Substitutions in a nanobody directed at a putative restriction endonuclease

The target is a putative restriction endonuclease domain-containing protein from Streptomycetaceae.

Target sequence: MSEEQDAGSAWDALEGVRIPRGYQVEITAGKIIMTPRTAEQPGVVRGAEQQVREQLAGHGTVLSGVVVDFASPQYGYAPDLALVAPGARRNARQRFEARDLEAVLEVVPRSRQDDDFVRKQRYLAASGIPLYVVVDPAAAVCTVHSHPLQGGTYREAERVPFGNDLFLPLPGRTLVLRTDDFPAGPPTPGAGPGAGRGIVDG

Starting nanobody sequence: EVQLVESGGGVVQPGGSLRLSCAASGFTSDPLVMAWYRQAAGIERELIASIRGDGSTNYVDSVKGRFTISRDNSENTMYLQMNSLRAEDTGLYYCARMSRLDGGKLYWGQGTLVTVSS

Predicted starting complex, target first:
Amino acid sequence: MSEEQDAGSAWDALEGVRIPRGYQVEITAGKIIMTPRTAEQPGVVRGAEQQVREQLAGHGTVLSGVVVDFASPQYGYAPDLALVAPGARRNARQRFEARDLEAVLEVVPRSRQDDDFVRKQRYLAASGIPLYVVVDPAAAVCTVHSHPLQGGTYREAERVPFGNDLFLPLPGRTLVLRTDDFPAGPPTPGAGPGAGRGIVDG
Amino acid sequence: EVQLVESGGGVVQPGGSLRLSCAASGFTSDPLVMAWYRQAAGIERELIASIRGDGSTNYVDSVKGRFTISRDNSENTMYLQMNSLRAEDTGLYYCARMSRLDGGKLYWGQGTLVTVSS
């Protein structure tokens, strides 16, 4: 009985729990992680969501901060923005399955990028989600990860500095998001005074 | 059977110029977007320039004013004119094309190497 209940969904343990506004929720290895979103997150998500909805024109579902179910009963995640494949249906728990997502967009805080990225990449790539977009306001760059592998990594990554078009090649359509208005964080200390140079490679 | 082939890479001194070409074959529809990406050793590929079907272009700051992307509508060929080359421009240059085939799937070439060194 308990093993069948554990094989359901990671979110079953959160039934009746309300997620506070302004927090991202992740379940991993029996822990509930609630992380405050950065000051830049609402502006990035709002701008991206508006453009996605306009370009999809009703052909697909857009989720903002909505929990999804993963095949692993030990993992749960509510992406900042998720694009659901046309024709995908909610499961018996009235949630979408991660394998039916075509893209996930995340706005990352600088202090948690390494741990969050590795963990999320593992489950997102293993679910076969074609695109994983990481928006870093502190670095003023978007990174598009693609070609998910069964081992839990994305084979390809492309960097797109803010101010340039962000290309999202989804099945059946291509979205092109403008990033001109994405709010940026403070300049990196070693990069010089606010010139917007964008290159710190040495 | 679709294919993108880059050409025009090579070794050049700082301050020099190169013109890259990307020839598309096997596509049955016009591109939605074409772009150039650059990959330096040890880092992810970075978008550096793009051109949409309407001819509008975008550039990253590090190449703006030095690089020009263009397209020959009659031949399905995209170009990148690179002027005032610097050592930091060294890398593999990939062309990418989004086409209505497969719903705007992004296609990549195999890359052409540009080395800027004295």

All structures and binding outcomes described here are predictions, with no affinity measurements behind them.

The first mutant carries M98D in CDR3 of the nanobody (numbered sequentially along the chain), and its predicted binding is weaker than that of the starting design. The substitution exchanges a flexible hydrophobic side chain for a short acidic one, but neither molecule is placed reliably on the target, so contacts cannot explain the result. The starting design remains the template, meaning the best design so far, from which each mutant is made.

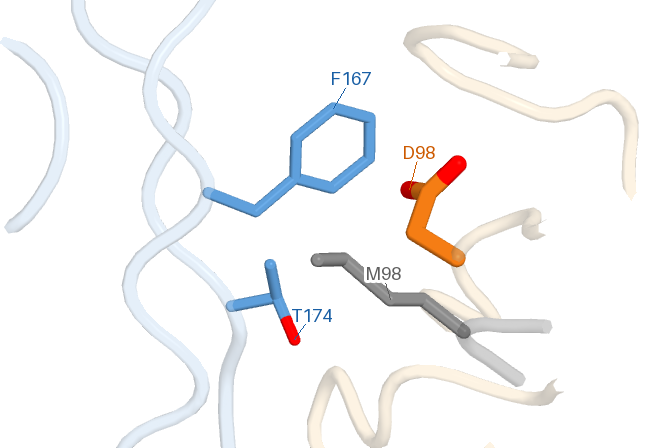
M98D is shown with target F167 and T174, with the old side chain in gray, the new one in orange and target residues in blue. Only one of the repeated predictions is pictured each time, with dashes for its possible hydrogen bonds; the text goes by what most predictions agree on, which may be fewer bonds.

Combining L32I and V33Y in CDR1 with N58S in CDR2 gives a mutant that is inferior by the score. The largest chemical change is the aromatic ring at position 33, but the binding geometry is still uncertain and no single substitution can be blamed. The template is unchanged.

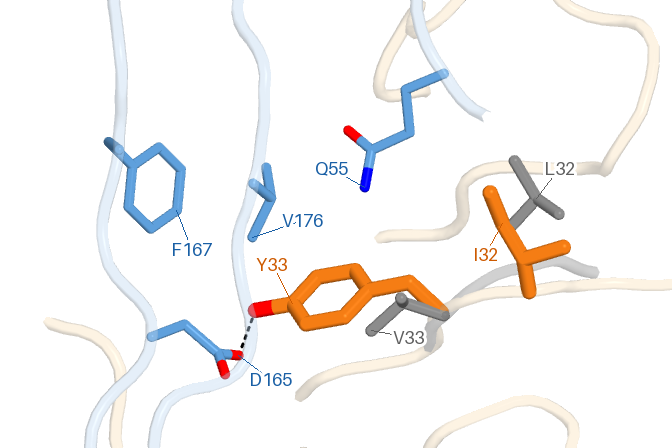
V33Y and L32I are shown with target Q55, D165, F167 and V176, with the template overlaid on the mutant's pose.

V33R, together with G103S and L106T in CDR3, is computed to be unfavorable. All three make the loops more polar, but without a dependable model of the complex the cause remains open. None is retained.

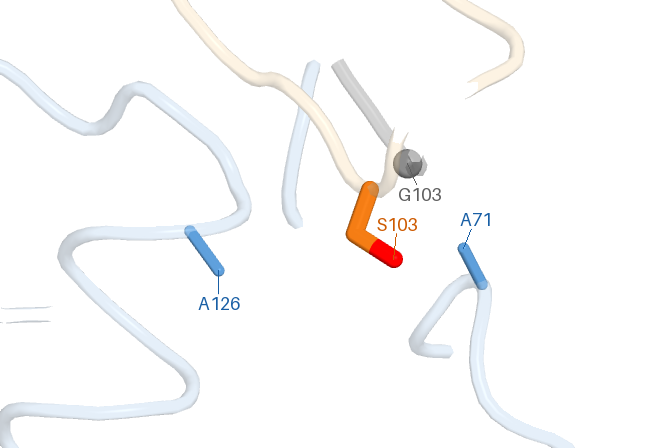
G103S is shown with target A71 and A126, with the template overlaid on the mutant's pose.

With N58S alone, predicted binding is stronger. The nanobody now takes a defined position, in which the hydroxyl of S58 hydrogen-bonds to target N164. The shorter serine may fit against this target loop more readily than asparagine. This mutant becomes the template.

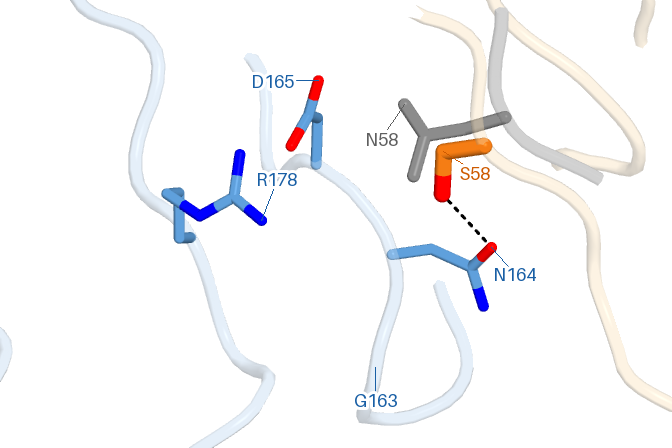
N58S is shown with target G163, N164, D165 and R178.

The mutant with S58R, K105R and L106N is far superior by the score. Position 58 trades its bond to target N164 for a hydrogen bond to the G163 backbone and salt bridges with D165 and D180, an acidic patch suited to a long cationic side chain. In CDR3, the slight contact of residue 105 moves from target T174 to P169, and N106 only grazes P169, E158 and F167, whereas leucine rested against P169. The nanobody shifts, bringing its L32 against target T174 while losing the salt bridge from R45 to target E158 and the backbone hydrogen bond from G104 to T174. All three substitutions are carried forward.

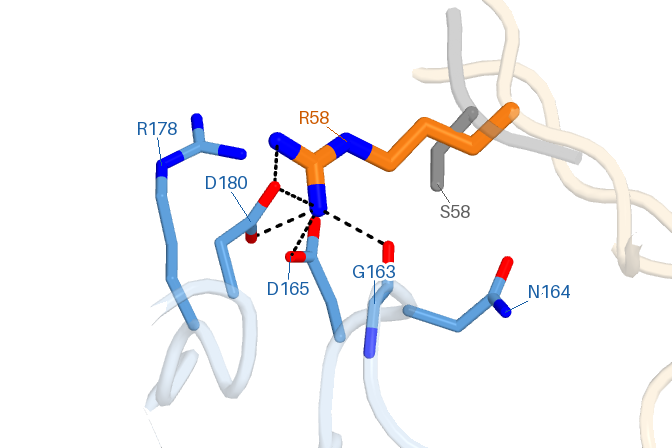
S58R is shown with target G163, N164, D165, R178 and D180.

Reverting one of them, R58S, makes predicted binding much weaker. Serine regains the hydrogen bond to target N164 but gives up the contacts with G163, D165 and D180. This isolates the arginine as important in this background, probably through its salt bridges, and the template keeps it.

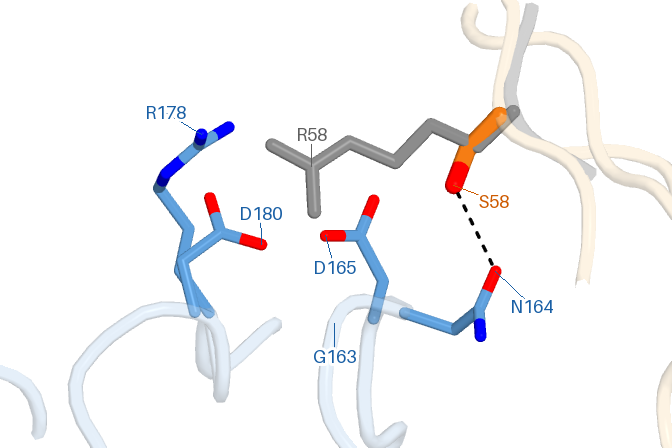
R58S is shown with target G163, N164, D165, R178 and D180.

When R58S is accompanied by L32D and R105N, the result is computed to be favorable. S58 again bonds to target N164, residue 32 moves from target T174 to lie against F167, and N105 brushes T174 as well as P169. In the shifted pose, nanobody R100 rests on target V176, the G104 backbone bonds to T174 again, and N106 hydrogen-bonds to the F167 backbone. L32D and R105N together thus more than offset the loss of arginine, perhaps by letting CDR3 seat more closely, although their separate shares are unknown. This mutant is the new template.

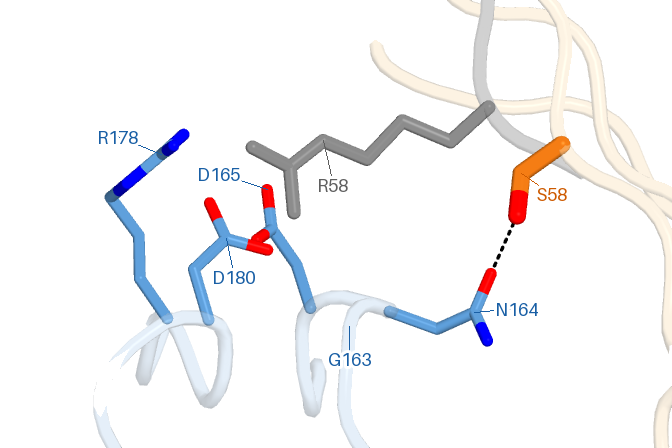
R58S in the triple mutant is shown with target G163, N164, D165, R178 and D180.

R52Y in CDR2 with M98V and S99V in CDR3 is far inferior by the score. In the template, M98 lies against target F167, while R52 grazes target G163 and S99 grazes F167 and T174. The mutant has no reliable placement and is set aside. Shortening the methionine may remove useful packing, but the three effects cannot be separated.

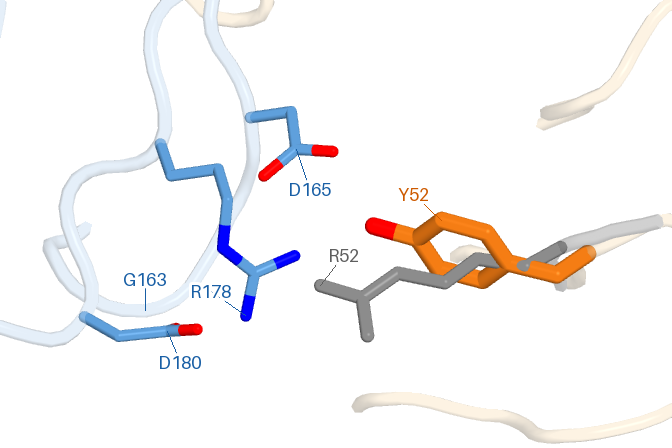
R52Y is shown with target G163, D165, R178 and D180, with the mutant overlaid on the template's pose.

The single substitution G104E is computed to be strongly unfavorable. The backbone hydrogen bond to target T174 gives way to contact with P171, and the nanobody moves so that its framework Y37 leaves target E158. Glycine, which is retained, probably permits a close approach or backbone conformation that glutamate cannot match.

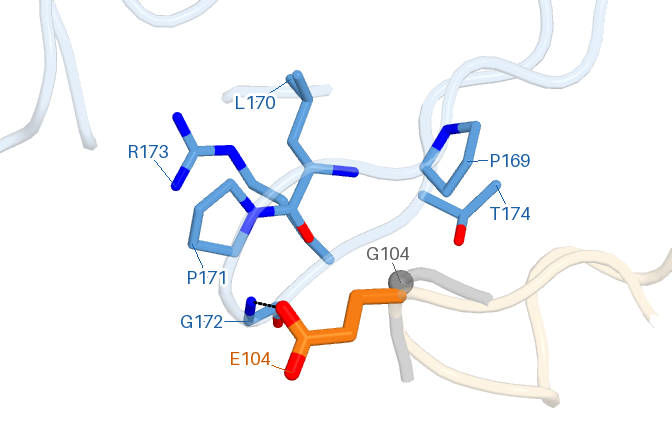
G104E is shown with the target segment from P169 to T174.

Predicted binding is much weaker for V33Y, M98Y and N106T together. All three template residues engage target F167: V33 and M98 through packing, and N106, which also rests on P169, through a hydrogen bond to the target backbone. Two tyrosines may crowd this region, though the mutant's geometry is too uncertain to confirm it. The template stands.

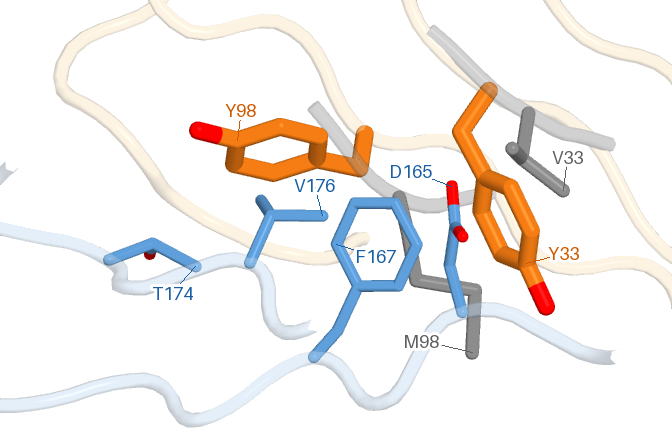
M98Y and V33Y are shown with target D165, F167, T174 and V176.

A mutant bearing D32V, S50L and R100I is far inferior to the template by the score. The original residues respectively lie against target F167, hydrogen-bond to N164 and rest on V176. Each replacement is hydrophobic, and leucine cannot supply the hydroxyl bond of S50. No trustworthy complex emerges to show which change matters most, and none is kept.

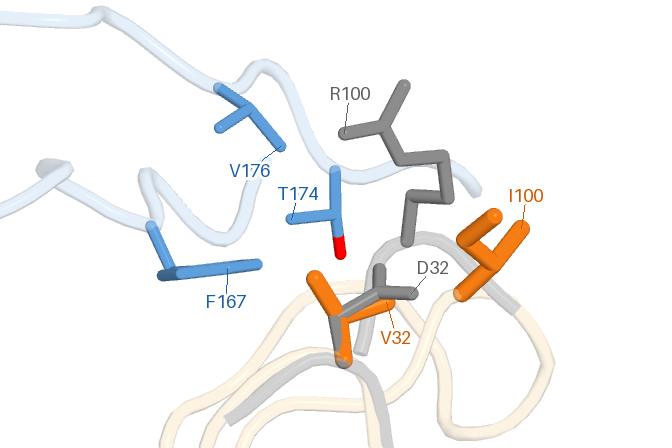
R100I and D32V are shown with target F167, T174 and V176, with the mutant overlaid on the template's pose.

S50L with G104P and N105Q is also computed to be strongly unfavorable. Besides removing the hydroxyl that bonds to target N164, it stiffens the backbone where glycine bonds to T174 and lengthens a side chain that only skims P169 and T174. The first two are plausible causes, but the mutant cannot be positioned with confidence. It is not carried forward.

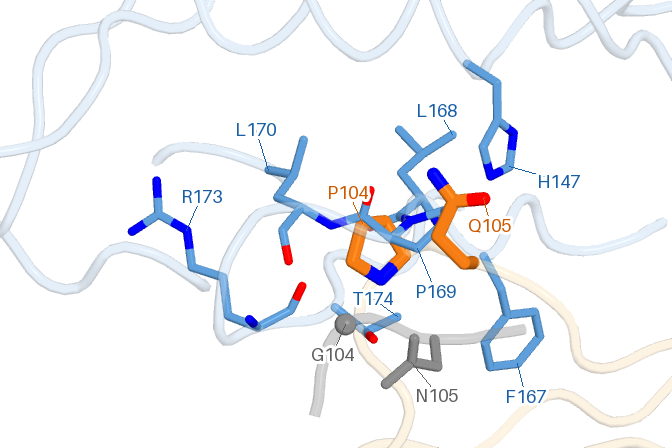
G104P and N105Q are shown with target residues including P169, R173 and T174, with the mutant overlaid on the template's pose.

Introducing S99E, G103S and N106T into CDR3 leaves predicted binding much weaker. T106 lacks the hydrogen bond to the target F167 backbone and only brushes H147 and P169, while E99 and S103 make marginal contact with target T174 and P171, respectively. As the nanobody shifts, D32 leaves target F167 to bond with the T174 backbone, S50 meets F167, and both L47 and S58 lose target N164. The new contacts apparently fail to compensate, and the template is retained.

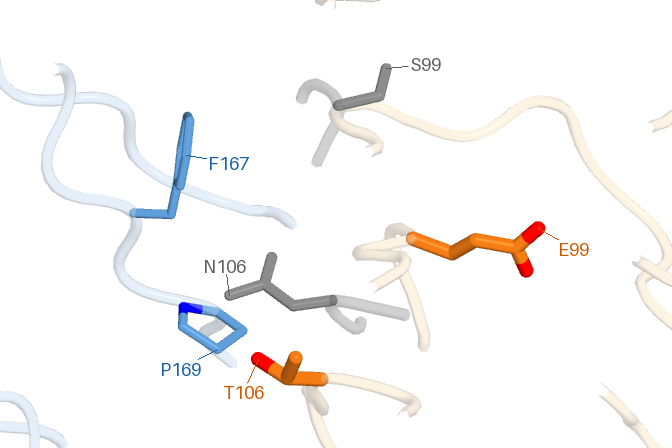
N106T and S99E are shown with target F167 and P169.

The combination of G103P, G104D and N106G is far inferior by the score. It replaces both glycines beside the target's G172 to T174 segment and deletes the amide that bonds to the F167 backbone. A change in CDR3 shape is a reasonable explanation, although no dependable binding mode is available to test it. These substitutions are dropped.

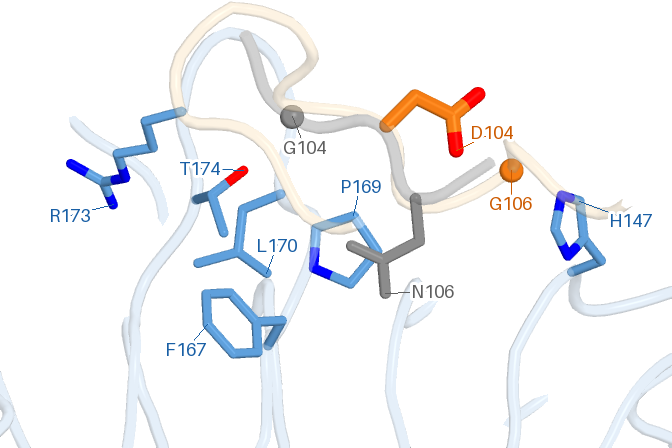
G104D and N106G are shown with target residues including F167, P169 and T174, with the mutant overlaid on the template's pose.

S99I on its own gives much weaker predicted binding. Serine lightly touches target F167 and T174, whereas isoleucine keeps only the slight T174 contact and the pose moves. So small a contact change does not explain so large a loss; the branched side chain may instead disturb the loop. Serine stays.

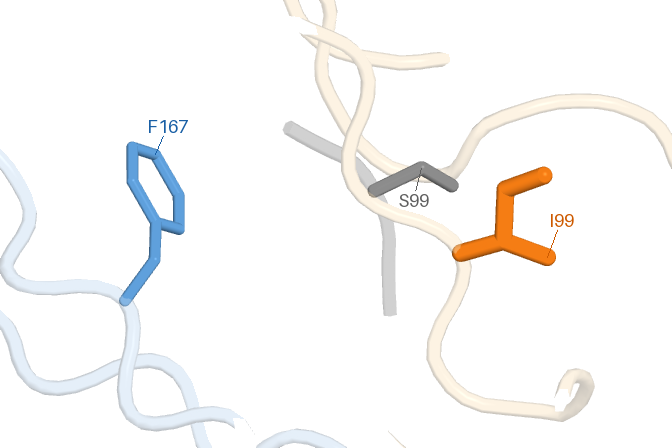
S99I is shown with target F167.

The best design of the series is therefore the template obtained with L32D, R58S and R105N. It differs from the starting nanobody by L32D, N58S, K105N and L106N, is far superior to it by the score, and has a confidently predicted interface.

Its sequence is: EVQLVESGGGVVQPGGSLRLSCAASGFTSDPDVMAWYRQAAGIERELIASIRGDGSTSYVDSVKGRFTISRDNSENTMYLQMNSLRAEDTGLYYCARMSRLDGGNNYWGQGTLVTVSS

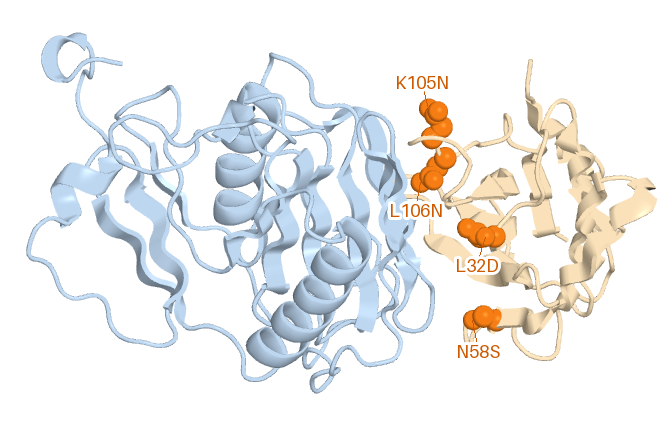
The whole complex is shown with the target in pale blue, the nanobody in pale orange and side chains that differ from the start as orange spheres.

The predictions favor a binder that engages this target with both framework and loops. Nanobody R45 and L47 form backbone hydrogen bonds with target R159, while R45 and E46 make salt bridges with target E156 and R159, respectively. Y37, E44, V60 and W108 add packing along the same target strand, although none of these framework positions is varied here. Target F167 is met by nanobody D32 and the moderately sized hydrophobic side chains of V33 and M98, and target V176 by R100.

Elsewhere the predictions favor small or polar binder residues: serines at 50 and 58 facing target N164, glycine at 104 against T174, asparagine at 106 for the F167 backbone, and serine at 99. Position 58 depends on context, since arginine reaching target D165 and D180 is preferred when L32 and R105 are present. The clearest substitutions to avoid are G104E, S99I and M98D, each computed to be unfavorable alone. Tyrosine at 33 or 98, leucine at 50, proline at 103 or 104 and threonine at 106 are also suspect, but are tested only alongside other changes.